# Editing a minibinder against LptC

A lone methionine lies among the leucines, valines and tyrosines of a site built from strands and loops on LptC from Syntrophotalea, a periplasmic protein of the lipopolysaccharide ABC transporter. An 80-residue minibinder is modelled against this site.

Target sequence: MWTHRPEPVSEPPVDSLPANTDLALQDIQYTETSDGLRRWMLTAKSAAYDDQQSKSTVQDMRVEFFDKQGRVQMTLTSREGVWFSETGEIEARGNVVVKTTEGYTVYTERLRYRSRADEVSTDLPVRVESVNMRLSARGMHYRVKERLLTLDSQVKASLPAGIGN

Starting binder: NDNRAEIYFPYDDDNNGYFQLTIYRIDDDGDEIIAELYIFYYTIDDDGELIEYAYIYFEYNEDGEIIYAKYIPDEDIDIN

The predicted pose of the binder on its target:
Amino acid sequence: MWTHRPEPVSEPPVDSLPANTDLALQDIQYTETSDGLRRWMLTAKSAAYDDQQSKSTVQDMRVEFFDKQGRVQMTLTSREGVWFSETGEIEARGNVVVKTTEGYTVYTERLRYRSRADEVSTDLPVRVESVNMRLSARGMHYRVKERLLTLDSQVKASLPAGIGN
Amino acid sequence: NDNRAEIYFPYDDDNNGYFQLTIYRIDDDGDEIIAELYIFYYTIDDDGELIEYAYIYFEYNEDGEIIYAKYIPDEDIDIN
Repeated sequence: MWTHRPEPVSEPPVDSLPANTDLALQDIQYTETSDGLRRWMLTAKSAAYDDQQSKSTVQDMRVEFFDKQGRVQMTLTSREGVWFSETGEIEARGNVVVKTTEGYTVYTERLRYRSRADEVSTDLPVRVESVNMRLSARGMHYRVKERLLTLDSQVKASLPAGIGN
Repeated sequence: NDNRAEIYFPYDDDNNGYFQLTIYRIDDDGDEIIAELYIFYYTIDDDGELIEYAYIYFEYNEDGEIIYAKYIPDEDIDIN
């Protein structure tokens, strides 16, 4: 019996493959639709699917989130991500950067998006920056429909006119 | 200091808007109260860039009363 997969375009190191990989793909694009409207689109350099856990692990992830008019309202990038197909949850890991059309940028090391609830959260350190606003905290929750971002604790602000201590 | 904050982005369908930053603290009874409130005013210029041109700042005491307020306009930006 031969190996289960042909030699890939690049030679993978043995210890770099997921332990239980049932399907491996390159140049991934997936669009999530709800009520006839695009909700988000995920792109990645590569993906590996784990059927035992019903999850995909992706590399060099980018997620674009759409408004009701089909325009990009928010973009997330990260070194890697995990997508749980049964729940529609996405977890971004490593150098996570979220940019919004309102000119704000969020930096953290891990974010979880729950598509059914349309919520983004982390329990790790987070920075929120705009032209004149710099905030840091531990933990964040953002409810997209309510347009409300909560910084959970240890908030430190640096604002115009030196207000932030 | 184990405070939290909220940023609220009201919907706005023109080139002008505001957002609110509320910073909380825990009072002596263990209740969460507002400590500070910022209201930032912005406009979106012809290039689509967001410009924050002014803010109002409030400080609150433990009874929920405003004890300090300041308006800080950007003296170098035409608000009109």

Every structure and outcome here is computed from a model, so each is plausible but unconfirmed by measurement.

In the starting design, binder A5 and I7 on the first strand pair through their backbones with target L151 and L149, while binder N3 and F9 extend the pairing at either end. On the binder's second strand, F19 rests on that methionine, target M133. Each round edits the parent, meaning the best design so far.

## Round 1: N to T at position 3

Changing N to T at position 3 is computed to be about neutral. Both loop residues hydrogen bond with the backbone of target Q154 and V155 and lie against V155. One small polar side chain appears able to stand in for another, and the parent keeps N3.

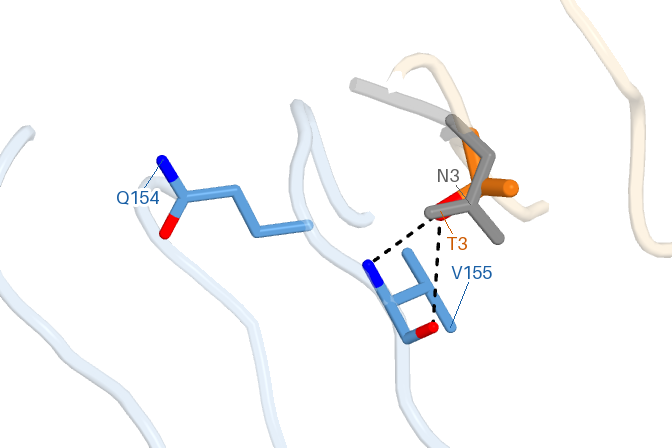
N to T at position 3, with the old side chain gray, the new one orange, and target Q154 and V155 blue. The close-ups each come from a single predicted structure, whose polar contacts are dashed; only those that persist from model to model count as bonds in the text.

## Round 2: L to W at position 50

With L to W at position 50, the design is about level with the parent by the score. On the fourth strand, tryptophan meets target E102 just as leucine does, while binder Y8 loses contact with target L148. The larger ring finds no new partner, and the edit is not kept.

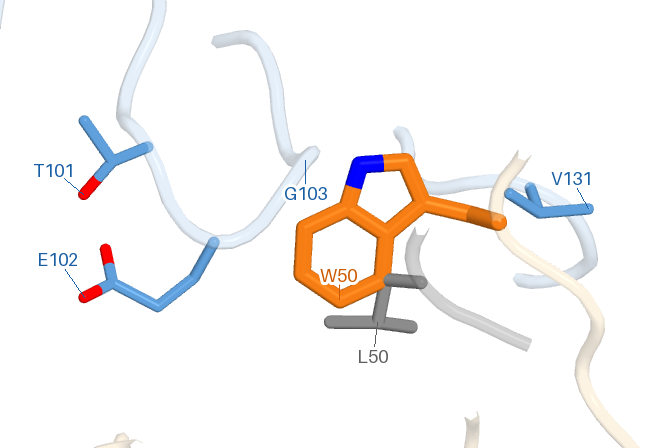
L to W at position 50, beside target T101, E102, G103 and V131.

## Round 3: Y to A at position 11

The edit Y to A at position 11 leaves predicted binding essentially unchanged. Either loop residue only grazes target R147, which suggests that the ring contributes little. Binder F9 gains contact with target Y142 and binder Y55 with target L159, while binder Y8 leaves target L148. The parent stands.

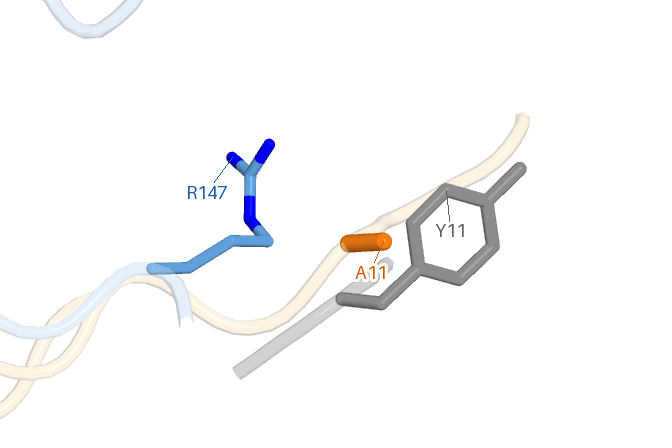
Y to A at position 11, near target R147.

## Round 4: N to H at position 3 and A to L at position 5

Together, N to H at position 3 and A to L at position 5 give a far poorer predicted binder. In the parent, N3 hydrogen bonds with target Q154 and V155, and the methyl of A5 fits against target L151 and V155. The variant cannot be placed reliably, so its contacts are unknown. Extra bulk may crowd the paired strands, but neither edit is isolated. Both are dropped.

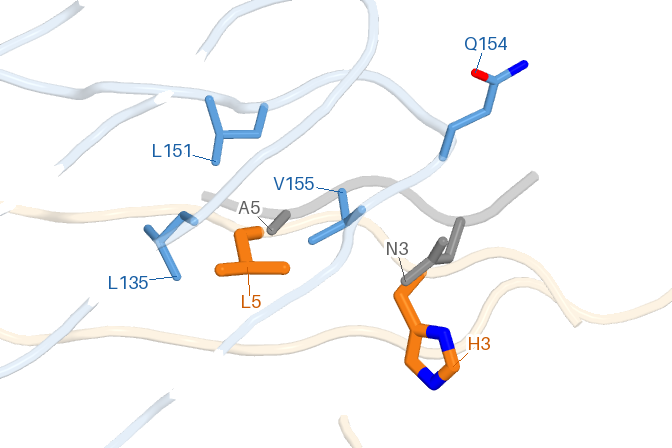
N to H at position 3 and A to L at position 5, with target L135, L151, Q154 and V155.

## Round 5: A to F at position 5 and L to K at position 50

Combining A to F at position 5 with L to K at position 50 is predicted to destabilize the complex. Binder F5 keeps alanine's contacts and also reaches target L135 and A157, while binder K50 touches target G103 as well as E102. Binder Y11 settles on target R147, and binder E52 bonds to the backbone of target V131.

However, binder N3 loses its hold on target Q154 and V155. The large ring may pry that loop away, although the lysine could share the blame. Neither edit is kept.

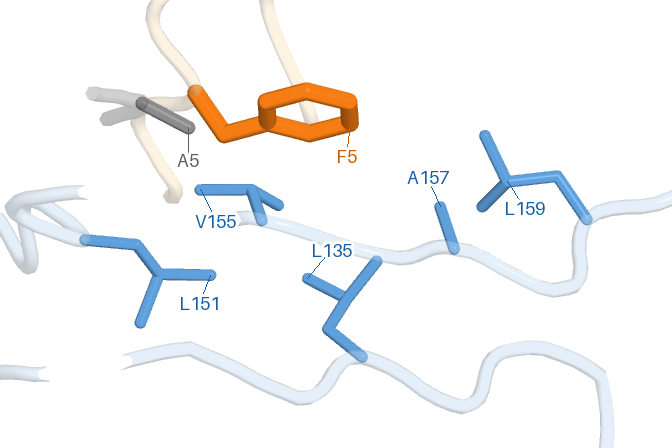
A to F at position 5, among target L135, L151, V155, A157 and L159.

## Round 6: E to I at position 6 and E to Q at position 52

The pair E to I at position 6 and E to Q at position 52 is inferior by the score. Binder position 6 moves its contact from target T150 to L148. Position 52 trades a hydrogen bond with target S130 for a bond and packing with N132, and binder Y11 gains target R147. These exchanges do not clearly explain the decline. The starting design remains the parent.

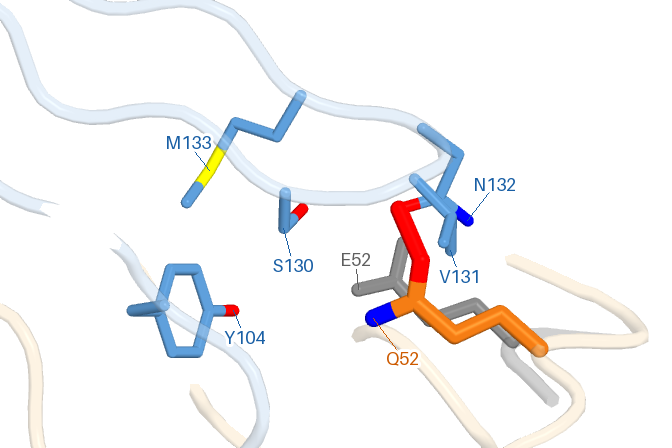
E to Q at position 52, with target Y104, S130, V131, N132 and M133.

## Round 7: F to V at position 19

Changing F to V at position 19 makes a far better predicted binder. Phenylalanine on the second strand leans on target M133, whereas valine sits against target E102 and Y104. Around it, binder F9, F40 and Y42 gain contacts with target Y142, N132 and E102, respectively. Binder Y8 leaves target L148, and binder E52 gives up its bond to target S130.

The bulky ring may have been holding the surfaces apart, so that a compact, strand-favoring valine lets the surrounding aromatics close in. The V19 design becomes the parent.

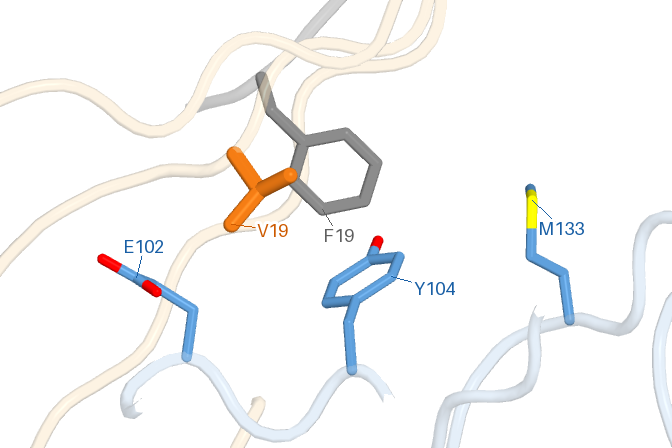
F to V at position 19, with target E102, Y104 and M133.

## Round 8: I to Y at position 44

The edit I to Y at position 44 is computed to be unfavorable. Isoleucine on the third strand has no lasting contact with the target, and tyrosine merely brushes target E102. Meanwhile, binder Y42 and L50 both lose E102, and binder E52 loses the hydrogen bond it makes to target N132 in this parent. The new ring seems to disturb its neighbors, and I44 stays.

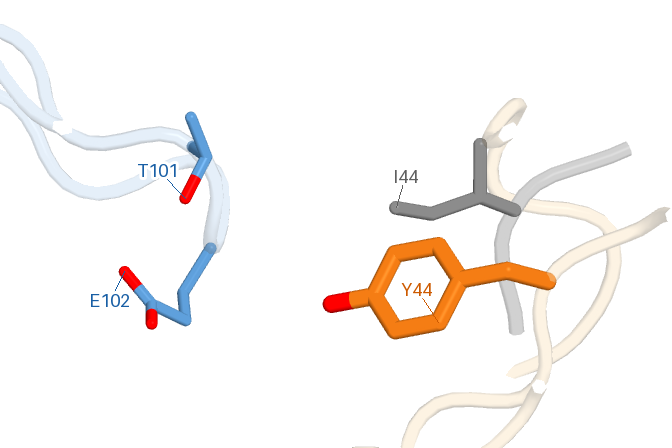
I to Y at position 44, near target T101 and E102.

## Round 9: F to L at position 9

A far poorer predicted binder results from F to L at position 9. The parent's ring lies among target E102, Y104, Y142 and R147. Leucine keeps the backbone bonds to R147 and all of these partners except E102, which binder V19 also loses. A new backbone bond from binder P10 to target R147 does not compensate. Leucine probably fills this tyrosine-lined space less well than a flat ring, and it is not kept.

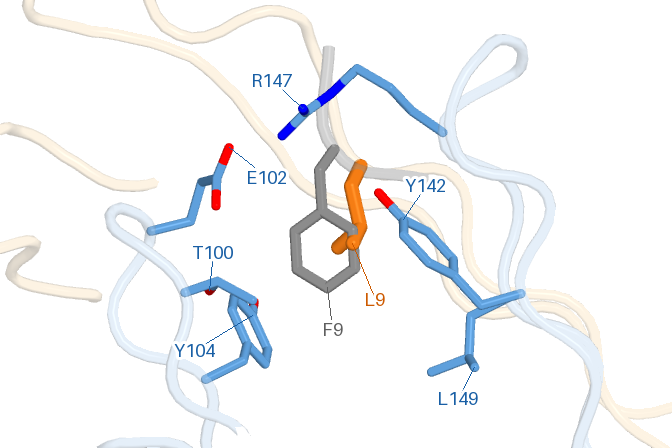
F to L at position 9, among target T100, E102, Y104, Y142, R147 and L149.

## Round 10: F to W at position 9

Going from F to W at position 9 is predicted to destabilize the complex greatly. Tryptophan retains the bonds to target R147 and reaches L149 but loses Y104. Binder V19 and Y42 both come off target E102, though binder E6 gains target T150 and binder I7 gains target L135. With the leucine result, this suggests a space fitted to phenylalanine, where aromatic character alone is not enough. F9 stays.

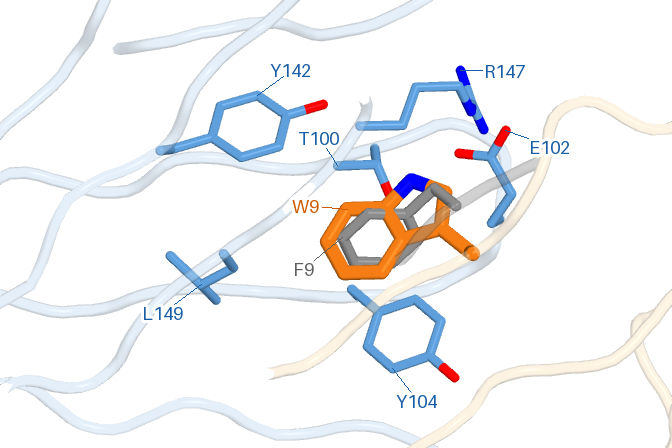
F to W at position 9, among target T100, E102, Y104, Y142, R147 and L149.

## Round 11: E to T at position 6

By the score, E to T at position 6 makes no real difference. Glutamate in this parent touches target L148, while threonine touches T150 on the same face of that strand. The trade appears even, and the parent keeps E6.

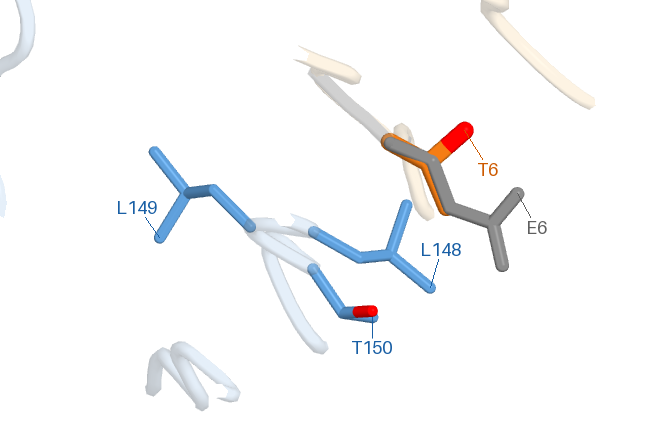
E to T at position 6, opposite target L148, L149 and T150.

## Round 12: I to Y at position 44 and Y to F at position 55

Pairing I to Y at position 44 with Y to F at position 55 yields a poorer predicted binder. Binder Y44 now hydrogen bonds to the backbone of target E102, and position 55 goes from skimming target L159 to resting on I163. Binder Y42 gains a bond to target N132, but binder E6, F9 and V19 lose target L148, Y142 and E102, respectively. Since Y44 is unfavorable alone, it plausibly contributes here, and F55 does not rescue it. Both edits are dropped.

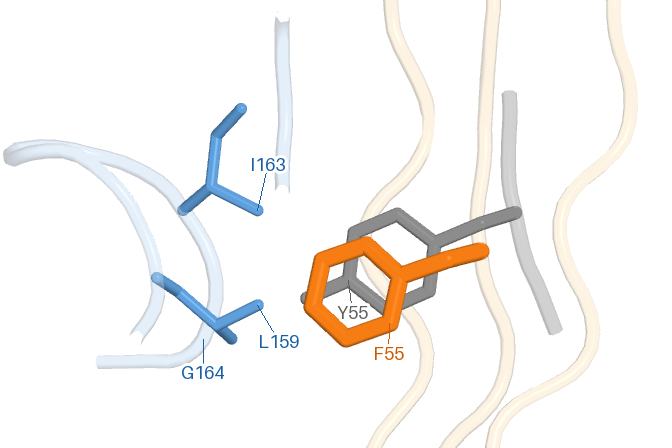
Y to F at position 55, with target L159, I163 and G164.

## Round 13: F to M at position 40 and Y to L at position 55

The edits F to M at position 40 and Y to L at position 55 are computed to be unfavorable together. Position 40 moves from target N132 to M133 and L159, while position 55 still only skims L159. The binder shifts on the target. Its N3 gains a bond to the backbone of target Q154, and its I7 and L50 reach target L135 and V131, respectively.

The cost may lie with binder F9, which loses target E102 and Y142, although binder E6 also loses target L148. Neither edit can be singled out, and the parent is unchanged.

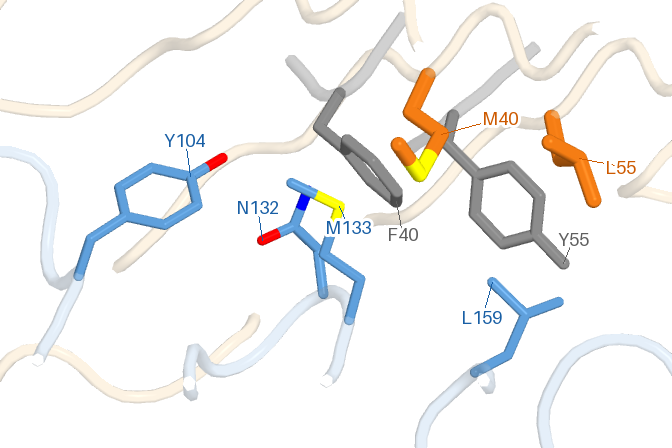
F to M at position 40 and Y to L at position 55, with target Y104, N132, M133 and L159.

## Round 14: Y to P at position 11 and E to F at position 52

Making Y to P at position 11 alongside E to F at position 52 is predicted to stabilize the complex. Where tyrosine only brushes target D67 and R147, proline sits against R147. Binder F52 gives up glutamate's hydrogen bond to target N132 but covers both V131 and N132. Proline may stiffen the loop carrying binder F9, and phenylalanine may bury nonpolar surface, but their shares cannot be separated. Both edits pass into the new parent.

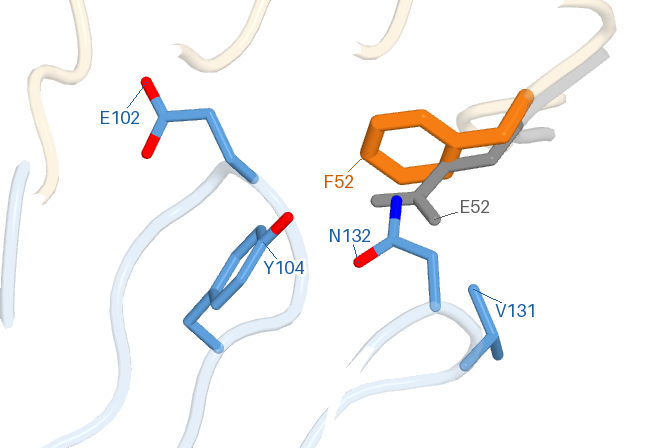
E to F at position 52, with target E102, Y104, V131 and N132.

## Round 15: E to T at position 6

On this parent, E to T at position 6 is far inferior by the score. Glutamate here lies against target T150, whereas threonine makes only glancing contact with L148, L149 and T150. The binder moves, its D2 engaging target S153 and Q154 and its R4 bonding to the backbone of target D152. Binder N3 loses its backbone pairing with target V155, and binder F9 and V19 lose target E102.

The same edit is neutral in round 11, and the contacts do not reveal why this parent responds so differently. E6 stays.

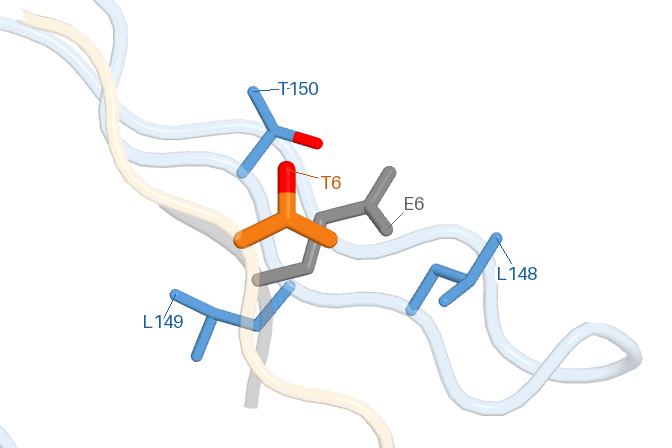
E to T at position 6, beside target L148, L149 and T150.

## Round 16: L to E at position 21

Changing L to E at position 21 is computed to be highly unfavorable. Leucine on the second strand nestles against target M133 and L135, and with glutamate the binder has no dependable placement. Burying a charge against these nonpolar side chains is the likely penalty. The parent keeps L21.

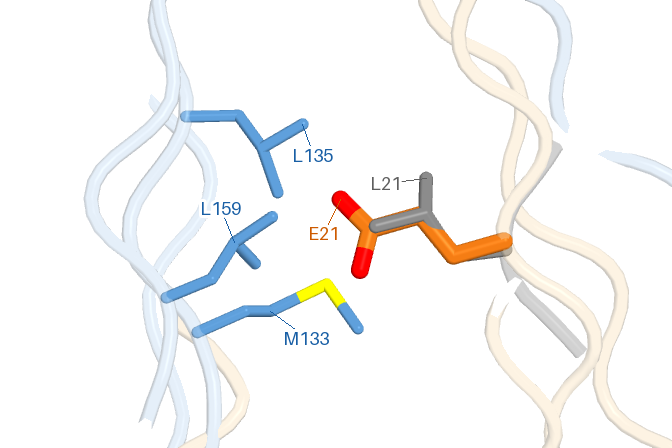
L to E at position 21, with the variant laid onto the parent's pose beside target M133, L135 and L159.

## The final design and what the target wants

The best design is the one from round 14, a far better predicted binder than the start, with a confidently modelled interface. It carries F to V at position 19, Y to P at position 11 and E to F at position 52.

Final binder: NDNRAEIYFPPDDDNNGYVQLTIYRIDDDGDEIIAELYIFYYTIDDDGELIFYAYIYFEYNEDGEIIYAKYIPDEDIDIN

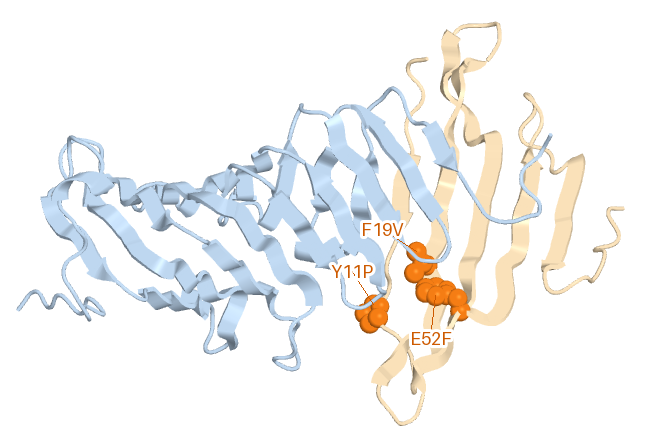
The whole final complex, with the target pale blue, the binder pale orange and the side chains that differ from the start as orange spheres.

The predictions favor a binder that pairs its backbone with the target between R147 and V155, here chiefly through binder N3, A5, I7 and F9. Position 3 accepts asparagine or threonine. Alanine is the safer choice at position 5, although larger residues appear there only alongside other edits. At position 9, phenylalanine is strongly preferred to both leucine and tryptophan.

Beside this pairing, the predictions favor a compact valine at binder position 19 against target E102 and Y104, and a nonpolar leucine at position 21 against target M133 and L135. Binder Y38, F40, Y42 and L50 supply surrounding packing, and binder P11 and F52 are favored as a pair.

The predictions argue against a bulky ring at position 19, a negative charge at 21 and tyrosine at 44. Threonine at position 6 is a risk, being harmless in one parent and very costly in another. Several poorer variants gain contacts elsewhere while loosening the packing around target E102, so that packing appears more valuable to preserve than new contacts are to add.